A binder for this MarR-family transcriptional regulator from Alphaproteobacteria faces a mixed chemical problem. The site, made of helices and loops, sets positive and negative side chains beside small, uncharged residues, so a partner must accommodate both charge and shape. All structures here are computer models, and all binding outcomes are calculated from them, not measured.

Target sequence: MQPSDASNSPEQESQNTPVLSLDQFLPYQLNFLAEEVSRSFSRIYADQFGISIPEWRVVAILGQSGTVTAKAIGLRSTMHKTKVSRAITALEDRGFVARQANSQDLRESFIELTESGKAMYRELVPQALGFNALLKSTLTENEQTVLETAFKRLHKASETFRTK

Starting binder, a 70-residue minibinder: QSPPARKLKKLKKKIKRFEKLRAAHRAKMAAKRAAGELPTEEDEEMEEYYDDELERAQIQYRYIYRKYFQ

Predicted starting complex, target first:
């Protein structure tokens, strides 16, 4: 399941030709691993509730934050607005979310979990926590500690890079 | 006939349609690569849209089938 090197045979003969090894490029590694882990976890909610990864992300954000706008969901999920809109619509069609009109600004709707959406969220949270524990159990205690520290440092560095 | 059966029929039709749309889009992208052209932002957005909608329909189809029809 590892990504393949994009460059091949003809360029193999030059040791000085710059080639970016994606397997050692941290931004690529992080994105690839996040997708793998998300896909693995998604089988749980896809099988039990017939929802996709974007739909789960919307549900998880609403479960944590309560009623928010679609814009806030986009920011929290890092999904494009059209993907967020399609996920909200799919969840609404299933009765898991509802829109609340904003009487002061009809251009912004509030999104909330319905009672059935909350019930789904309550069913999924223990399973999400169990998956998280299982995933972490593949690491030693020291590796878990180092990983947590590394994530914090990378987050801070990333914020610093954006302000330059 | 039944609401679940009607939903499966609609999902099967959507899956067939989106498989065809995605195949046509992928053929367009292959032709662009052969001509030395890069995909546009809209090309990438359309590919994601077809993939997402197809996956959503497939997930729902399997879920409804297992729940009501084994």
């Amino acid at each position: 399941m590892q990504p393949s090197d994009a460059s091949n045979s003809p360029e193999q003969e030059s040791q000085n030709t710059p080639v970016l090894s994606l397997d050692q490029f941290l931004p690529y590694q992080l994105n690839f691993l996040a997708e793998e882990v998300s896909r693995s976890f998604s089988r749980i909610y896809a099988d039990q509730f017939g929802i996709s990864i974007p739909e789960w992300r919307v549900v998880a954000i609403l479960g944590q934050s309560g009623t928010v706008t679609a814009k806030a969901i986009g920011l929290r999920s890092t999904m494009h607005k059209t993907k967020v809109s399609r996920a909200i619509t799919a969840l609404e069609d299933r009765g898991f979310v509802a829109r609340q009109a904003n009487s002061q600004d009809l251009r912004e709707s509030f999104i909330e979990l319905t009672e059935s959406g909350k019930a789904m969220y309550r069913e999924l949270v223990p399973q999400a926590l169990g998956f998280n524990a299982l995933l972490k159990s593949t690491l030693t205690e020291n590796e878990q500690t180092v990983l947590e520290t590394a994530f914090k440092r990378l987050h801070k560095a990333s914020e610093t890079f954006r302000t330059k | 006939q039944s609401p679940p059966a009607r939903k499966l029929k609609k999902l099967k039709k959507k899956i067939k349609r989106f498989e065809k749309l995605r195949a046509a889009h992928r053929a367009k992208m292959a032709a662009k690569r052969a001509a030395g052209e890069l995909p546009t932002e809209e090309d990438e957005e359309m590919e994601e849209y077809y993939d997402d909608e197809l996956e959503r329909a497939q997930i729902q189809y399997r879920y409804i089938y297992r729940k009501y029809f084994q």

The binder meets the target through its second helix. Replacements always refer to the binder, and each design is made from, and compared with, the best design so far.

## Design 1

Does binding rise after Tyr49Glu, Asp52Glu and Arg56Asp?

Prediction: No, it falls sharply. In the starting binder, Tyr49 rests against target Arg86, Asp52 forms salt bridges with target Lys83 and Arg86, and Arg56 pairs with target Glu55 while touching target Ala90. The variant cannot be placed reliably. An aspartate facing the target's glutamate may cause repulsion.

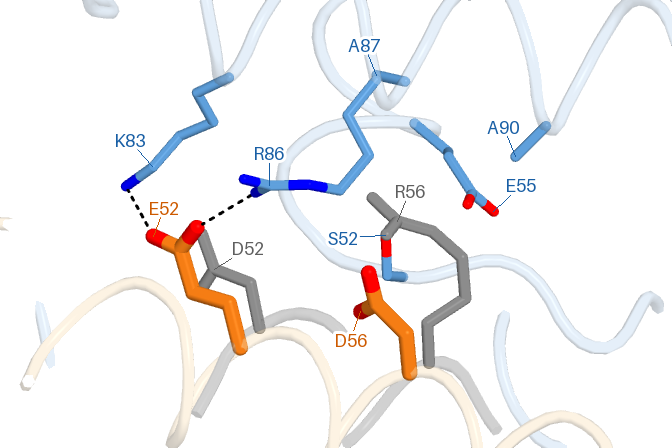
Arg56Asp and Asp52Glu near target Glu55, Lys83 and Arg86, with old side chains gray, new ones orange and target residues blue. In every panel, a dashed line is a polar contact in that particular model; some don't hold up in repeat predictions, and the text doesn't count them.

## Design 2

Does the Tyr49Gln, Arg56His, Tyr63Phe variant outperform the starting binder?

Prediction: No, it underperforms badly. Gln49 still touches target Arg86, and Phe63 keeps the tyrosine's packing against target Gln48, Phe49 and Gly50. The shorter, largely neutral His56, however, offers target Glu55 a hydrogen bond in place of a salt bridge and misses target Ala90, a plausible source of the loss.

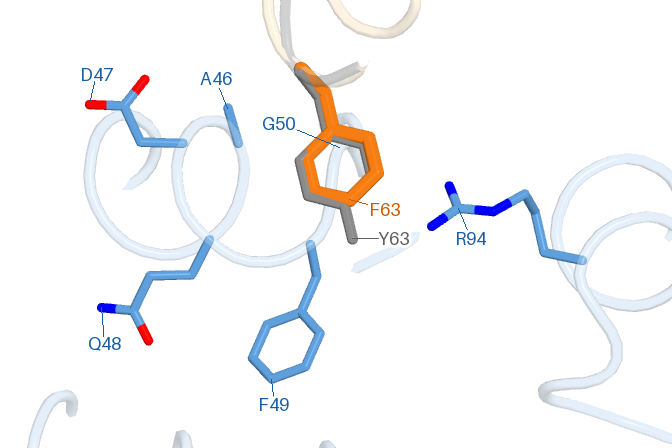
Tyr63Phe beside target Gln48, Phe49 and Gly50.

## Design 3

True or false: Tyr49His, Glu55Arg and Gln60Asn together strengthen binding.

Prediction: False; binding gets much weaker. Binder Glu55 normally pairs with target Arg39, whereas Gln60 only grazes target Gly50 and Arg94. No dependable arrangement emerges for the variant, perhaps because the new arginine repels its former partner.

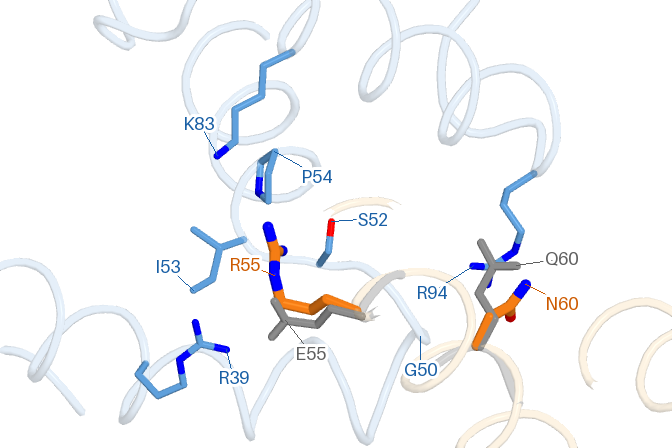
Gln60Asn and Glu55Arg overlaid on the earlier pose, near target Arg39, Gly50 and Arg94.

## Design 4

Where does the Glu19Thr, Glu45Leu, Gln60Glu variant stand relative to the starting binder?

Prediction: Ahead of it. Leu45 packs against target His80, where the glutamate had no lasting contact. Glu60, similar in size to glutamine but negatively charged, lies against target Arg94 and forms a salt bridge with it. Position 19, in the first helix, stays off the interface. Either new contact could explain the gain, and all three replacements carry forward.

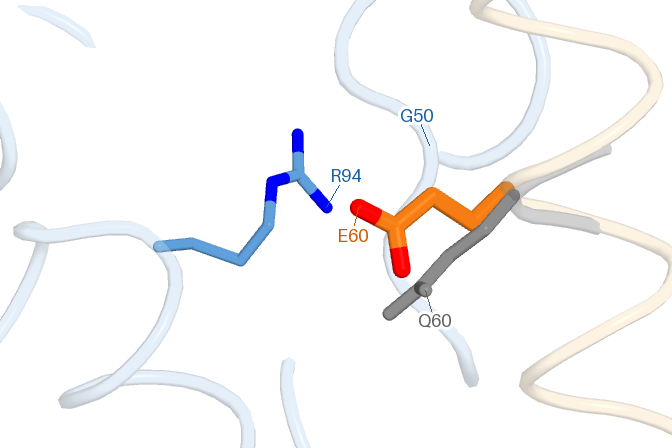
Gln60Glu near target Gly50 and Arg94.

## Design 5

Does binding rise after Leu45His, Tyr49Ile, Glu55Trp and Tyr63Phe?

Prediction: No, it drops steeply. All four original side chains touch the target, and the variant's placement is uncertain. Tryptophan cannot reproduce the salt bridge to target Arg39, and histidine is a more polar neighbor for target His80 than leucine, but neither can be singled out.

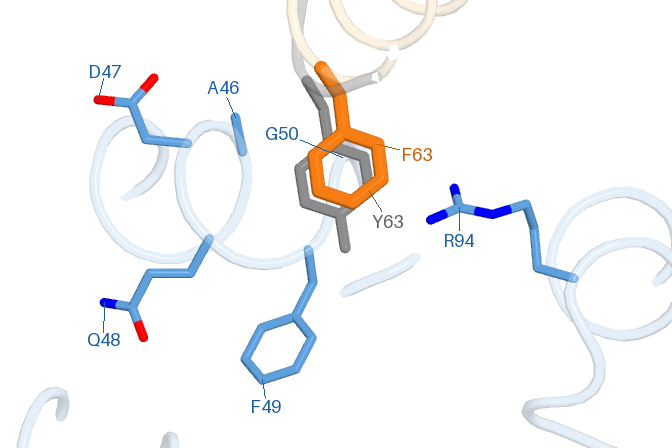
Tyr63Phe near target Asp47, Gln48, Phe49 and Gly50.

## Design 6

Does the Arg56His, Ile59Pro, Glu60Asp variant outbind the best design so far?

Prediction: No, it does far worse. Ile59 ordinarily nestles against target Ala46, Gly50, Ile51 and Ser52. Proline may distort the helix here, while the shorter replacements on either side could fall short of target Glu55 and Arg94. The model settles on no trustworthy complex.

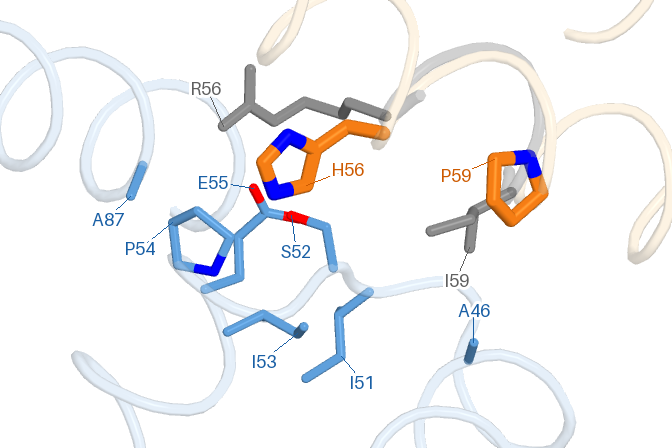
Arg56His and Ile59Pro superimposed on the earlier pose, near target Ala46, Ser52 and Glu55.

## Design 7

True or false: Leu45Phe, Glu48Gln, Arg56Gln and Ile59Val strengthen binding.

Prediction: False; binding weakens greatly. The glutamines remove the charges that paired with target Lys83 and Glu55. Valine offers less surface to the patch around target Gly50, and phenylalanine adds bulk at the contact with target His80. With the pose unresolved, any of these may contribute.

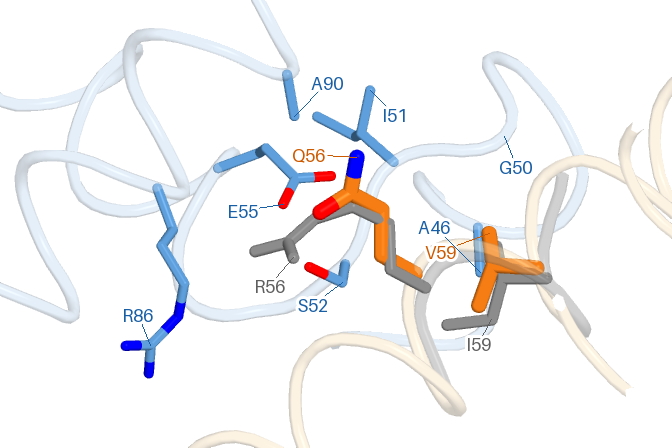
Arg56Gln and Ile59Val laid onto the earlier pose, near target Gly50, Ser52 and Glu55.

## Design 8

How does the Lys16Gln, Tyr49Asp, Glu53Gln variant compare with the best design so far?

Prediction: It is far behind. Asp49 gains a salt bridge to target Arg86, but Gln53 gives up the one its glutamate made there and hardly reaches that residue. Binder Glu48 and Asp52 also lose their bridges to target Lys83, while position 16 stays out of contact. The new pairing apparently cannot offset the disrupted network.

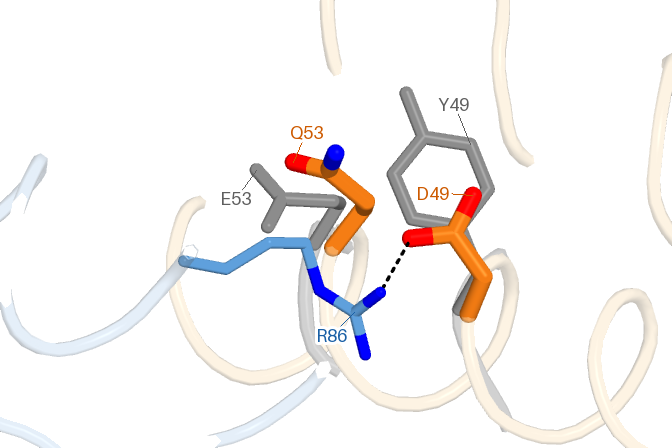
Tyr49Asp and Glu53Gln beside target Arg86.

## Design 9

Does binding rise after Asp52Lys, Glu53Asp and Arg56Lys?

Prediction: No, it falls a long way. Lysine at 52 puts positive charge where an acid bridged target Lys83 and Arg86, probably causing repulsion. The other replacements preserve charge but shorten the reach toward target Arg86 and Glu55. How the variant would sit remains unclear.

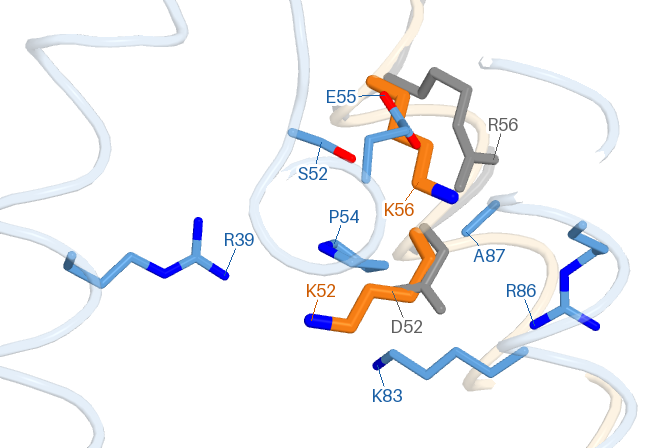
Arg56Lys and Asp52Lys overlaid on the earlier pose, near target Glu55, Lys83 and Arg86.

## Design 10

Does the Thr19Leu, Arg56Asp, Glu60Met variant outperform the best design so far?

Prediction: No, it underperforms heavily. Arg56 sits near the like charge of target Arg86, and Asp56 turns that into a salt bridge, but now faces the negative target Glu55. Met60 touches target Arg94 without pairing charges. Binder Leu45 and Tyr49 lose their packing, and position 19 still makes no steady contact. These losses seem to outweigh the new bridge.

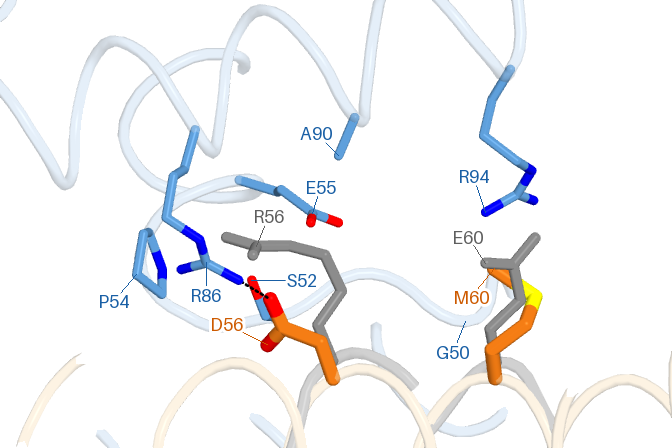
Arg56Asp and Glu60Met near target Glu55, Arg86 and Arg94.

## Design 11

True or false: Leu45Phe, Glu48Asp and Glu53Pro improve binding.

Prediction: False; binding is much poorer. The original residues meet target His80, Lys83 and Arg86, respectively, and the variant finds no convincing fit. Proline both removes an acid and may kink the contact helix, making it a reasonable, though unproven, suspect.

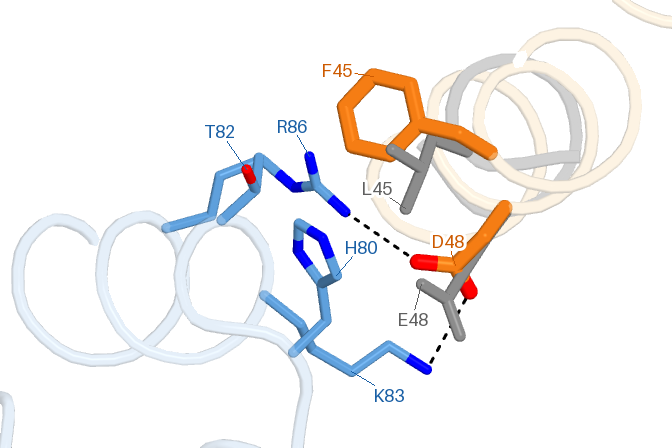
Glu48Asp and Leu45Phe near target His80 and Lys83.

## Design 12

Where does the Glu55Asp, Arg56His, Ile59Val, Arg66Phe variant rank against the best design so far?

Prediction: Far behind. Phenylalanine cannot replace Arg66's salt bridge to target Asp47. The other replacements shorten side chains that reach target Arg39, Glu55 and the Gly50 patch. Several contacts may fail together, though the modelled complex is too uncertain to tell.

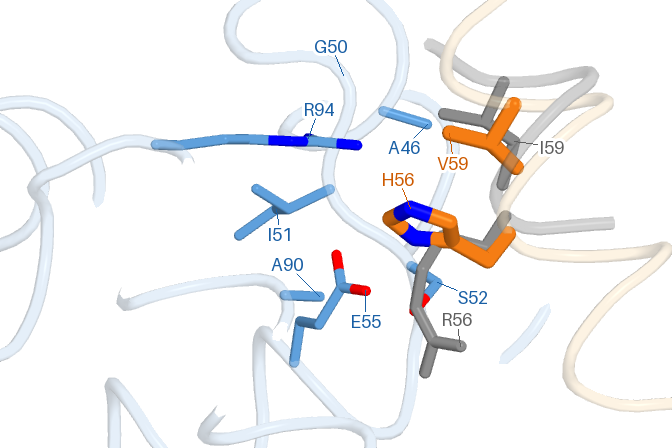
Ile59Val and Arg56His near target Gly50, Ser52 and Glu55.

## Design 13

Does binding rise after Arg33Ala, Met46Glu, Tyr49Glu and Ala57Ser?

Prediction: Yes, it rises. Glu49 packs against target Arg86 as the tyrosine did, and binder Glu53 now packs there too. Positions 33, 46 and 57 have no persistent target contact before or after. Added negative charge may suit this positive region, but the contacts do not clearly explain the gain. Tyr49Glu also appeared in Design 1, so its companions evidently matter. All four replacements carry forward.

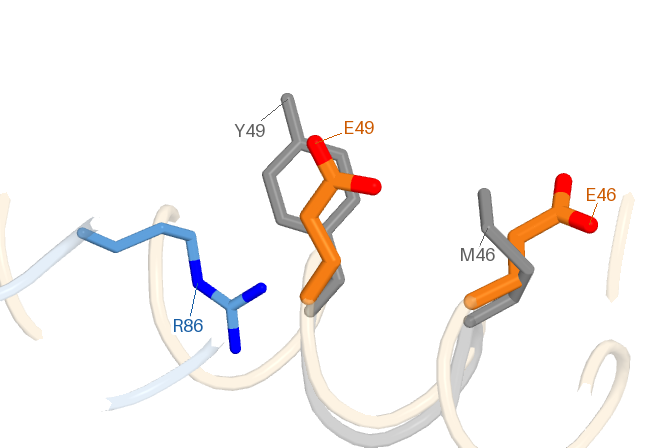
Tyr49Glu and Met46Glu, shown with target Arg86.

## Design 14

Does the Leu45Glu, Glu49Tyr, Arg56Ser, Ser57Ala variant outbind the best design so far?

Prediction: No, it underperforms. Glu45 only brushes target His80, where leucine packed. Ser56 hydrogen-bonds to target Glu55 but lacks arginine's salt bridge and contact with target Ala90. Tyr49 still meets target Arg86, and position 57 remains uninvolved, so the loss may come mainly from positions 45 and 56.

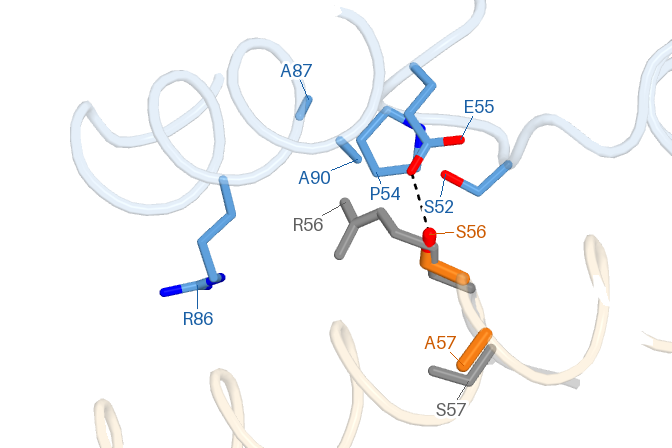
Arg56Ser and Ser57Ala near target Glu55, Arg86 and Ala90.

## Design 15

True or false: Glu48Leu, Glu55Gln, Glu60Lys and Arg66Glu strengthen binding.

Prediction: False; binding deteriorates severely. The first two neutralize the partners of target Lys83 and Arg39. The others reverse the charges that paired with target Arg94 and Asp47. Lost attraction and added repulsion probably explain why no credible complex forms in the model.

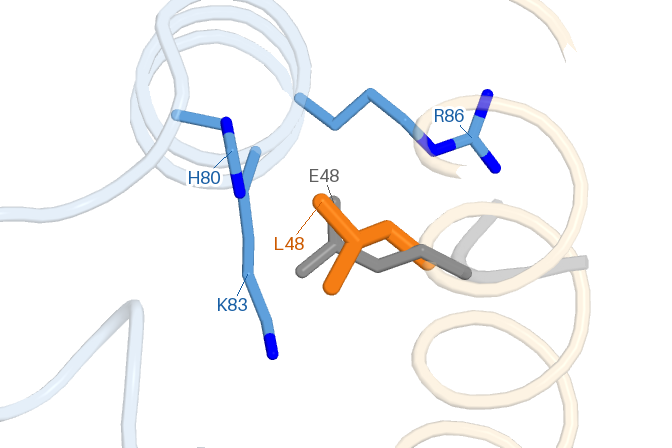
Glu48Leu near target His80, Lys83 and Arg86.

## Design 16

How does the Leu45Asp, Glu55Asp, Arg56Glu, Arg66Gln variant compare with the best design so far?

Prediction: It trails by a wide margin. Asp45 removes the hydrophobic partner of target His80, Asp55 has less reach toward target Arg39, and Gln66 offers target Asp47 no charge. Glu56 may repel target Glu55. These are inferences, since the variant's position is poorly defined.

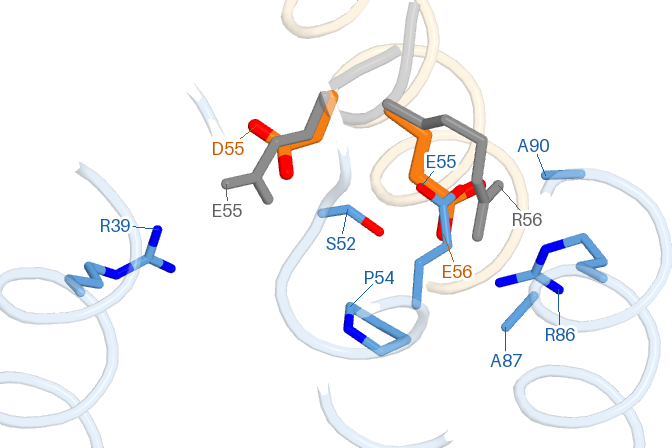
Arg56Glu and Glu55Asp near target Arg39, Glu55 and Arg86.

## What the target wants

Design 13 is the best overall, with a confidently modelled interface and stronger predicted binding than the start. It carries Glu19Thr, Arg33Ala, Glu45Leu, Met46Glu, Tyr49Glu, Ala57Ser and Gln60Glu.

Final sequence: QSPPARKLKKLKKKIKRFTKLRAAHRAKMAAKAAAGELPTEEDELEEEEYDDELERSQIEYRYIYRKYFQ

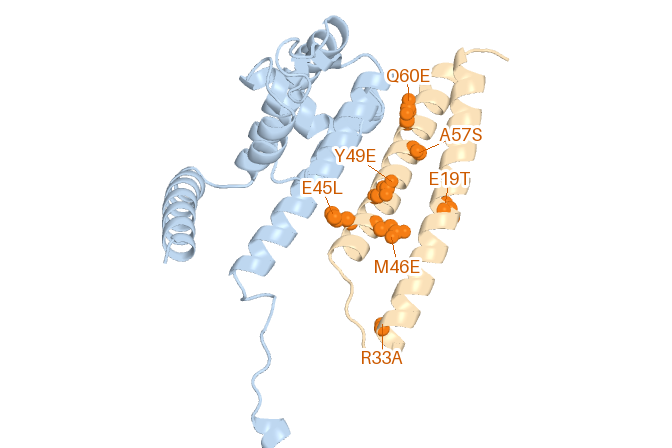
The final complex, with the target pale blue, the binder pale orange and side chains that differ from the start as orange spheres.

The predictions favor charges matched locally along the binder's second helix, although no replacement is tested alone. Acids belong at 48 for target Lys83, at 52 and 53 for target Arg86, at 55 for target Arg39 and at 60 for target Arg94. Position 49 accommodates glutamate or tyrosine against target Arg86. Arginines belong at 56 and 66, facing target Glu55 and Asp47; every design that replaces Arg56 is predicted to bind less well.

The favored packing comes from Leu45 against target His80, and from Ile59 and Tyr63 over the region around target Gly50. The predictions argue against reversing or neutralizing paired charges, shortening the side chains that reach the target, putting proline in the contact helix, and gaining a salt bridge at the expense of neighboring contacts.